Biochemist: How does a nanobody grip a site where exposed strand backbone, hydrophobic side chains and charges lie side by side? Any polar group it buries needs a partner to replace the lost water. The target is the ApaG domain of human F-box only protein 3.

Target sequence: VATTGDITVSVSTSFLPELSSVHPPHYFFTYRIRIEMSKDALPEKACQLDSRYWRITNAKGDVEEVQGPGVVGEFPIISPGRVYEYTSCTTFSTTSGYMEGYYTFHFLYFKDKIFNVAIPRFHMACPTFRV

Starting nanobody: QVQLVESGGGLVQPGGSLRLSCAASGFDDPFLRIELMGWFRQAPGQGLEAVAAIKGDGSKTYYADSVKGRFTISRDNSKNTLYLQMNSLRAEDTAVYYCAAIVRAPGSTNLFDAYWGQGTLVTVSS

In silico complex, binder last:
Amino acid sequence: VATTGDITVSVSTSFLPELSSVHPPHYFFTYRIRIEMSKDALPEKACQLDSRYWRITNAKGDVEEVQGPGVVGEFPIISPGRVYEYTSCTTFSTTSGYMEGYYTFHFLYFKDKIFNVAIPRFHMACPTFRV
Amino acid sequence: QVQLVESGGGLVQPGGSLRLSCAASGFDDPFLRIELMGWFRQAPGQGLEAVAAIKGDGSKTYYADSVKGRFTISRDNSKNTLYLQMNSLRAEDTAVYYCAAIVRAPGSTNLFDAYWGQGTLVTVSS
């Protein structure tokens, strides 16, 4: 969980053994993101998500960075009391890894004003693979 | 604009059958853009479970052990529609079933964009 100004980002994760393999090592995870603006935020704080940045690190220390528009093909507007949730996925070649990054927003009433909202580092690990 | 619309859910008795459909739109060429399409389910208080999936090129299918031999995933490319034939249904198959299309983020090895339908409820009870 991370809060930036009036916006809170929460993450939950799940391992998908049905889509994963050991040989070759290919471990699938889902993550569900919750983006929420406080109901007490001023109406002029309403904003729209423009892009995401991800830094994805596996257990060997290999890093991938991804920058792209929107999230899952959408550019959600976040306003006081609004909750926006989406689920997506990632893979690792190791049994664990983590993701972190930020979203870039602009204010609806001040479109020249942009800001970043932190995505907290979250860890993913395969719970039950045998050697 | 990507859209996935599920249909075919409902109430059915144990041992019965249902066929779920997922109409996909907003993809120019789903075989070239979609890494994987699949069916996922979530029972109340449970996590998301992958039920069945098919590679975007049709080369491979996947099934959860709990549904093997009872469920069949298939795809009609001419209608851009994904199907799940569910036979020999059991009470534990009760869940909201979601269609998903999983697209690799451009230039990425590990990141995907997952597109989800709204879900269709399947209830198996006497």

Structural biologist: The binder lays its CDR3 loop along the target strand from Thr87 to Thr91, while framework, CDR1 and CDR2 residues meet target Glu18 and Leu19. Numbering is sequential along each chain. All structures and outcomes here are computed predictions about the interface, not measurements.

Biochemist: What happens with binder asparagine 110 to threonine and tyrosine 115 to asparagine, both in CDR3?

Structural biologist: Predicted affinity falls sharply. Thr110 keeps the hydrogen bonds but stops packing against target Ile56 and Thr91. Asn115 only grazes target Val72, where the tyrosine rests. Both smaller side chains give up packing, so either could be responsible.

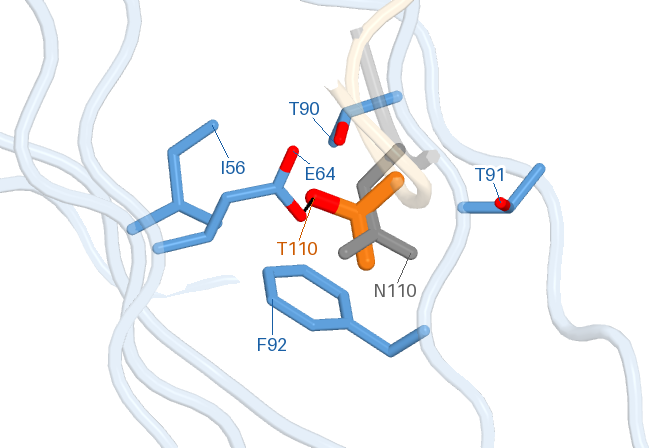
Asparagine 110 to threonine, with the old side chain gray, the new one orange, and target residues including Ile56, Glu64 and Thr91 blue. Dashes in these pictures mark polar contacts in a single prediction; the text goes by what most predictions agree on, which may be fewer bonds.

Biochemist: And isoleucine 102 to leucine with threonine 109 to lysine, also in CDR3?

Structural biologist: The modelled interface improves, making this the best design so far. Residue 102 still lies against target Cys89, and residue 109 still bonds to target Glu64 through its backbone. Leucine may fit better, or lysine may complement the nearby acid, but the contacts do not settle it.

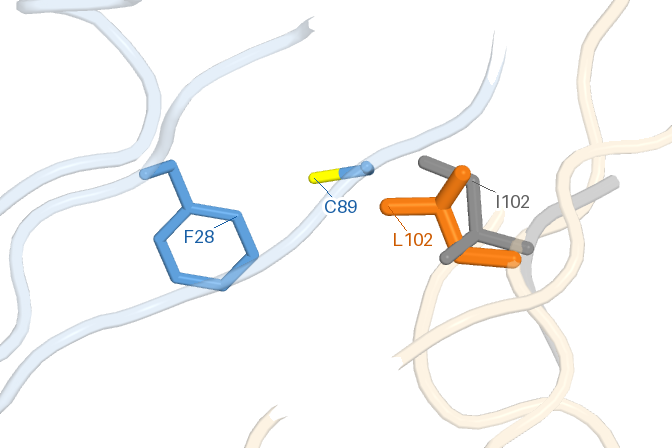
Isoleucine 102 to leucine, with target Phe28 and Cys89.

Biochemist: With those two carried forward, what about phenylalanine 31 to glycine in CDR1?

Structural biologist: Predicted affinity is essentially unchanged. Neither residue makes a steady target contact, so the ring seems dispensable to the interface. As with any tie, the best design so far stays.

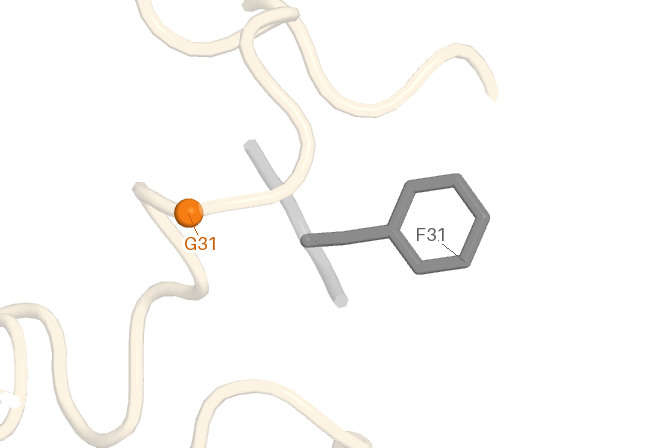
Phenylalanine 31 to glycine, with the old binder laid onto the new pose and no target residue close enough to draw.

Biochemist: How do serine 108 to lysine and phenylalanine 112 to histidine fare in CDR3?

Structural biologist: They are predicted to impair binding severely. Residue 108 trades its hydrogen bond to target Glu64 for packing there and a bond to the target's Glu65 backbone. His112 touches target Cys89 through Thr91 but lacks the backbone bonds that Phe112 makes to Ser88 and Cys89. The pose shifts, and lost strand pairing is a plausible cost.

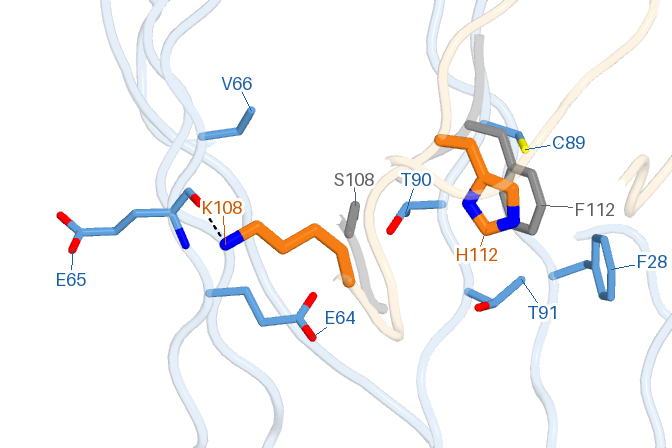
Serine 108 to lysine and phenylalanine 112 to histidine, with target Glu64, Glu65, Cys89 and Thr91.

Biochemist: What about lysine 109 to arginine with asparagine 110 to isoleucine?

Structural biologist: The modelled interface is about as good as before. Arg109 keeps the backbone bond to target Glu64. Ile110 cannot form asparagine's side-chain bonds, but it rests against target Ile56 and Glu64 and still pairs with the Thr91 backbone. Packing may offset the lost polar contacts.

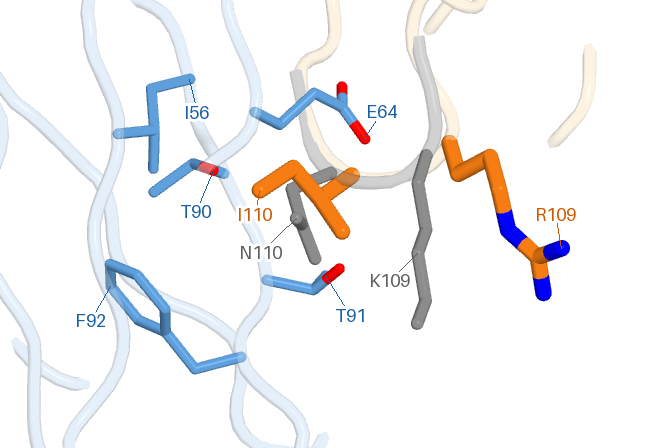
Lysine 109 to arginine and asparagine 110 to isoleucine, with target Ile56, Glu64 and Thr91.

Biochemist: And glutamate 35 to alanine in CDR1, with leucine 102 to isoleucine?

Structural biologist: Predicted affinity falls. Residue 35 has no steady target contact either way. Ile102 reaches target Phe28 as well as Cys89, while binder Asn110 loses a hydrogen bond to target Thr91. This fits a preference for leucine, although the replacement at 35 could also matter.

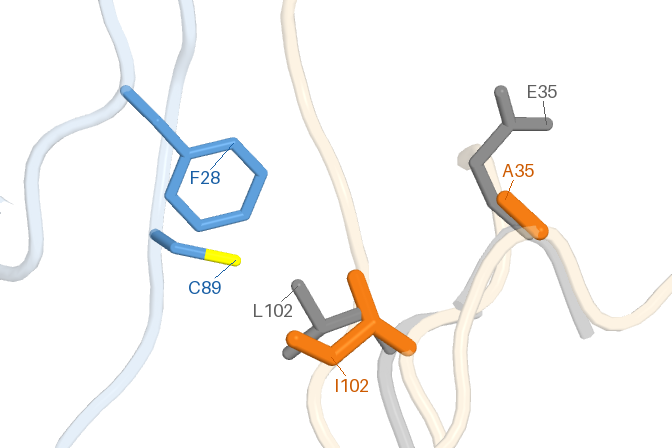
Glutamate 35 to alanine and leucine 102 to isoleucine, with target Phe28 and Cys89.

Biochemist: What do glycine 107 to leucine and serine 108 to histidine do in CDR3?

Structural biologist: The modelled interface deteriorates greatly. Beforehand, Gly107 brushes target Glu64 and Ser108 hydrogen-bonds to it. This candidate cannot be placed reliably, so its contacts are unknown. The added bulk or the loss of glycine's flexibility might disturb the loop.

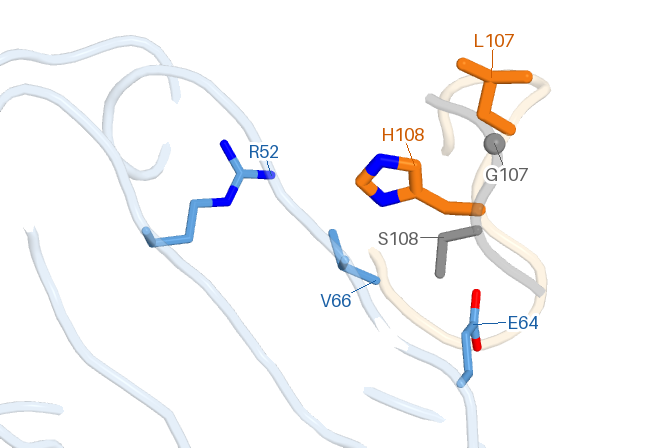
Glycine 107 to leucine and serine 108 to histidine, with target Arg52, Glu64 and Val66.

Biochemist: Further along that loop, what about aspartate 113 to tryptophan with alanine 114 to valine?

Structural biologist: Predicted affinity falls steeply. Asp113 forms a salt bridge with target Arg52 and lies against Val72, whereas tryptophan hardly reaches the arginine. Val114 contacts target Ser88 and Cys89 but loses alanine's backbone bond to Ser88. Hydrophobic bulk appears a poor substitute for these polar pairings.

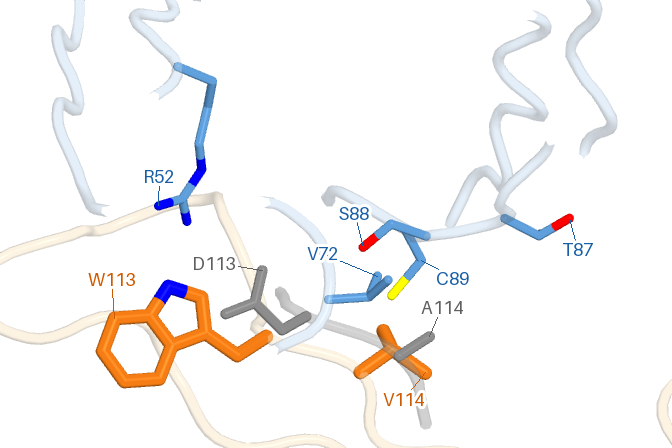
Aspartate 113 to tryptophan and alanine 114 to valine, with target Arg52, Val72 and Ser88.

Biochemist: And lysine 109 to arginine with asparagine 110 to leucine?

Structural biologist: Predicted binding holds level. Arg109 retains its backbone bond to target Glu64. Leu110 exchanges side-chain hydrogen bonds for packing against target Ile56 and Glu64 while preserving the backbone bonds, which suggests that the amide itself is optional.

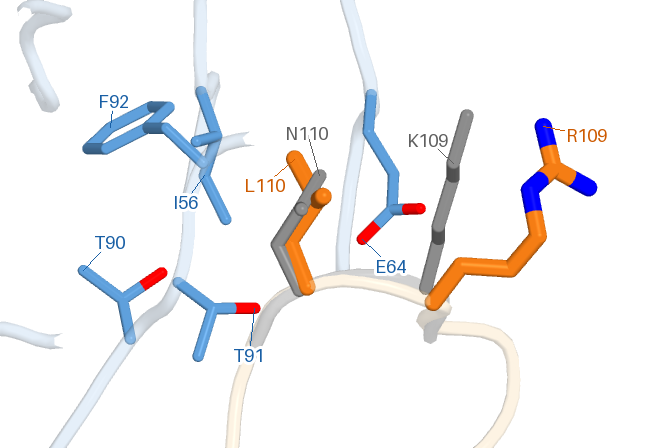
Lysine 109 to arginine and asparagine 110 to leucine, with target Ile56, Glu64 and Thr91.

Biochemist: What does tyrosine 115 to threonine do alone?

Structural biologist: It is predicted to impair binding. Tyrosine leans on target Val72, while threonine finds no steady partner, and binder Asp113 loses its Val72 contact too. A short side chain probably cannot cover this hydrophobic spot.

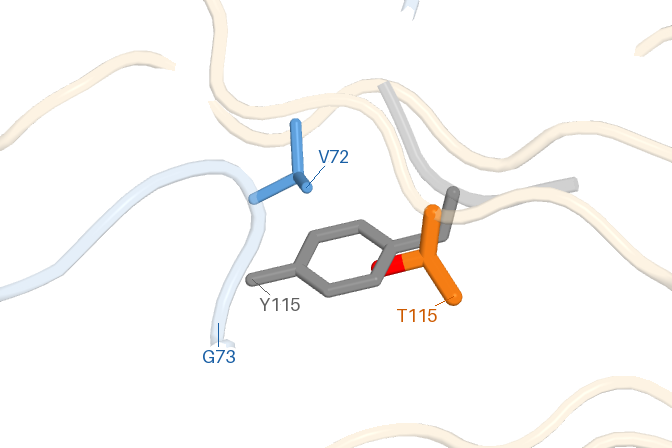
Tyrosine 115 to threonine, with target Val72 and Gly73.

Biochemist: How about alanine 105 to valine in CDR3?

Structural biologist: Predicted affinity rises slightly, and valine joins the best design so far. Both residues only skim target Arg52 and Val66, and binder Asn110 loses a hydrogen bond to target Thr91, so the contacts leave this small gain unexplained.

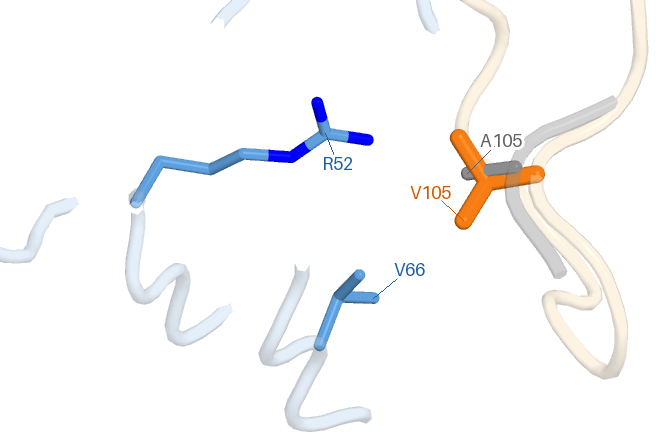
Alanine 105 to valine, with target Arg52 and Val66.

Biochemist: And lysine 109 to glutamine?

Structural biologist: There is no appreciable change in predicted affinity, so lysine stays. The backbone bond to target Glu64 persists with a neutral side chain, suggesting that positive charge here contributes little.

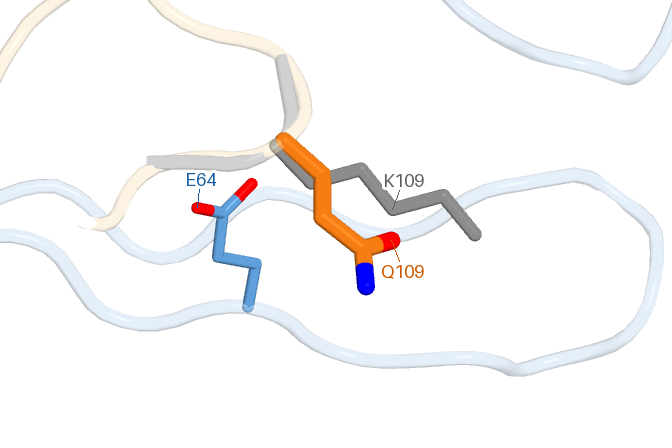
Lysine 109 to glutamine, with target Glu64.

Biochemist: What about isoleucine 34 to proline in CDR1?

Structural biologist: The modelled interface improves, and this candidate becomes the best design so far. Neither residue steadily touches the target, so the contacts offer no explanation. Proline restricts backbone rotation and might hold the loop in a useful shape, but that is an inference.

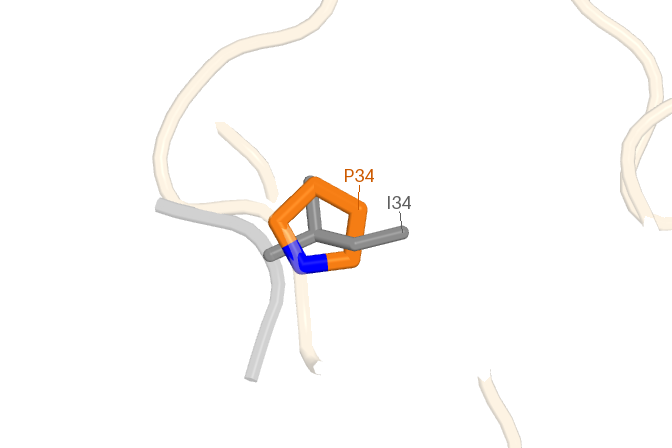
Isoleucine 34 to proline, with no target residue close enough to draw.

Biochemist: How does asparagine 110 to glutamine fare alongside tyrosine 115 to phenylalanine?

Structural biologist: Predicted affinity stays about the same, and neither is kept. Gln110 maintains a hydrogen bond to target Glu64 and backbone pairing with Thr91. Phe115 covers target Val72 as tyrosine does, so the ring seems to matter more than its hydroxyl.

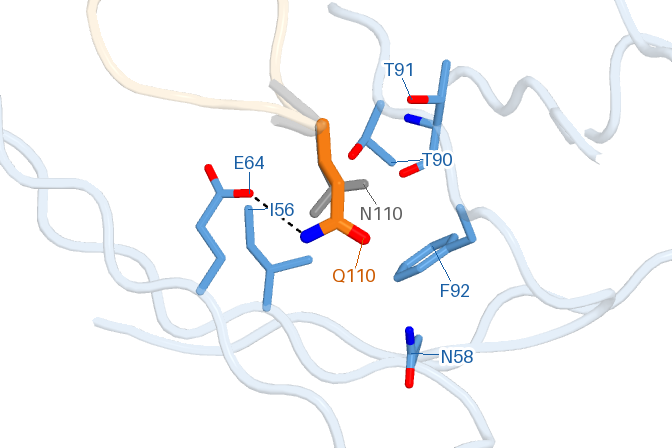
Asparagine 110 to glutamine, with target Ile56, Glu64 and Thr91.

Biochemist: And phenylalanine 112 to glutamate?

Structural biologist: The modelled interface deteriorates badly. Phe112 sits against target Phe28 and Cys89 and pairs with the Cys89 backbone. Glutamate instead makes a salt bridge to target Arg52 and a hydrogen bond to Trp54. Those attractive contacts apparently cannot repay the lost aromatic packing and strand pairing.

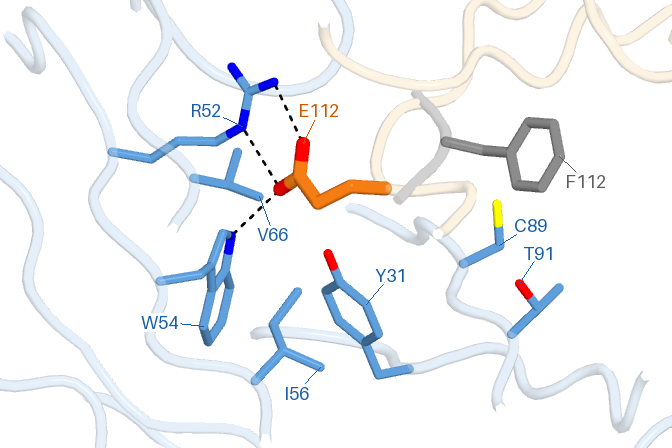
Phenylalanine 112 to glutamate, with target Arg52, Trp54 and Cys89.

Biochemist: What about aspartate 29 to phenylalanine in CDR1, with leucine 111 to asparagine in CDR3?

Structural biologist: Together they are predicted to impair binding. Residue 29 has no steady target contact in either form. Leu111 nestles among target Tyr31, Trp54, Ile56 and Val66. Asparagine keeps only the Ile56 packing, though it hydrogen-bonds to Tyr31 and the Cys89 backbone. Lost hydrophobic contact is the likelier cause, but this pair does not isolate it.

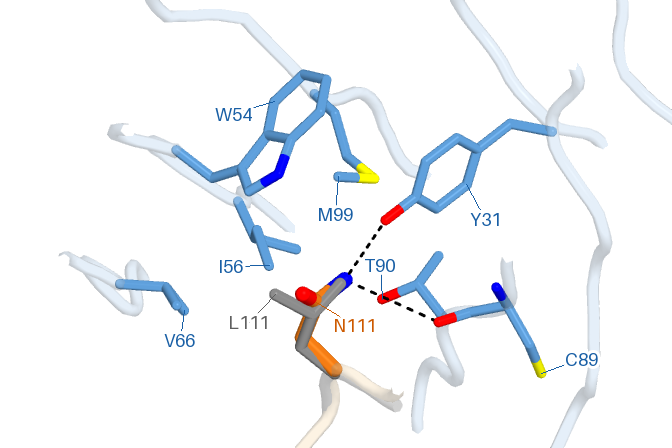
Leucine 111 to asparagine, with target Tyr31, Trp54, Ile56 and Val66.

Biochemist: And glutamate 35 to aspartate with valine 105 to proline?

Structural biologist: Predicted binding hardly moves, so neither is adopted. Residue 35 still lacks a steady target partner. Pro105 settles against target Val66, which valine only brushes, without a net benefit for the pair.

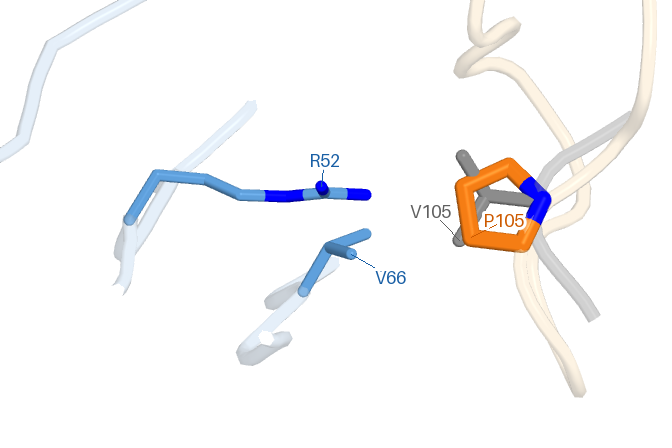
Valine 105 to proline, with target Arg52 and Val66.

Biochemist: Which candidate ranks highest overall?

Structural biologist: The one combining isoleucine 34 to proline, isoleucine 102 to leucine, alanine 105 to valine and threonine 109 to lysine. Its interface is confidently modelled, and its predicted binding is far better than that of the starting design.

Its sequence: QVQLVESGGGLVQPGGSLRLSCAASGFDDPFLRPELMGWFRQAPGQGLEAVAAIKGDGSKTYYADSVKGRFTISRDNSKNTLYLQMNSLRAEDTAVYYCAALVRVPGSKNLFDAYWGQGTLVTVSS

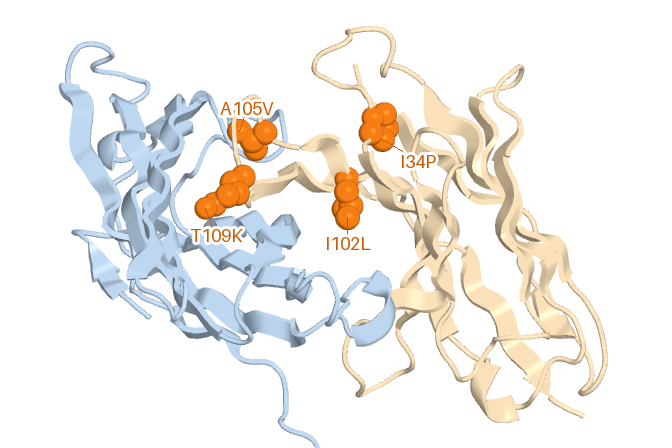
The whole final complex, with the target pale blue, the binder pale orange and side chains that differ from the start as orange spheres.

Biochemist: So what does this target want from a binder?

Structural biologist: The predictions favor a CDR3 whose backbone at 110, 112 and 114 bonds along the target strand from Ser88 to Thr91. They favor hydrophobic Leu111 in the patch around target Trp54, Phe112 against target Phe28 and Cys89, acidic Asp113 beside target Arg52, and an aromatic ring at 115 over target Val72. Leucine at 102 and small residues at 107, 108 and 114 also look preferable, although that evidence, like that for 111 and 113, comes from paired replacements.

Binder Pro34 and, slightly, Val105 help in the models without clear new contacts. Position 109 accepts lysine, arginine or glutamine, and 110 accepts an amide, leucine or isoleucine. The predictions argue against adding bulk at 107 and 108, shortening 115, giving up the salt bridge at 113, or trading the hydrophobic side chains at 111 and 112 for polar ones, even when new hydrogen bonds form.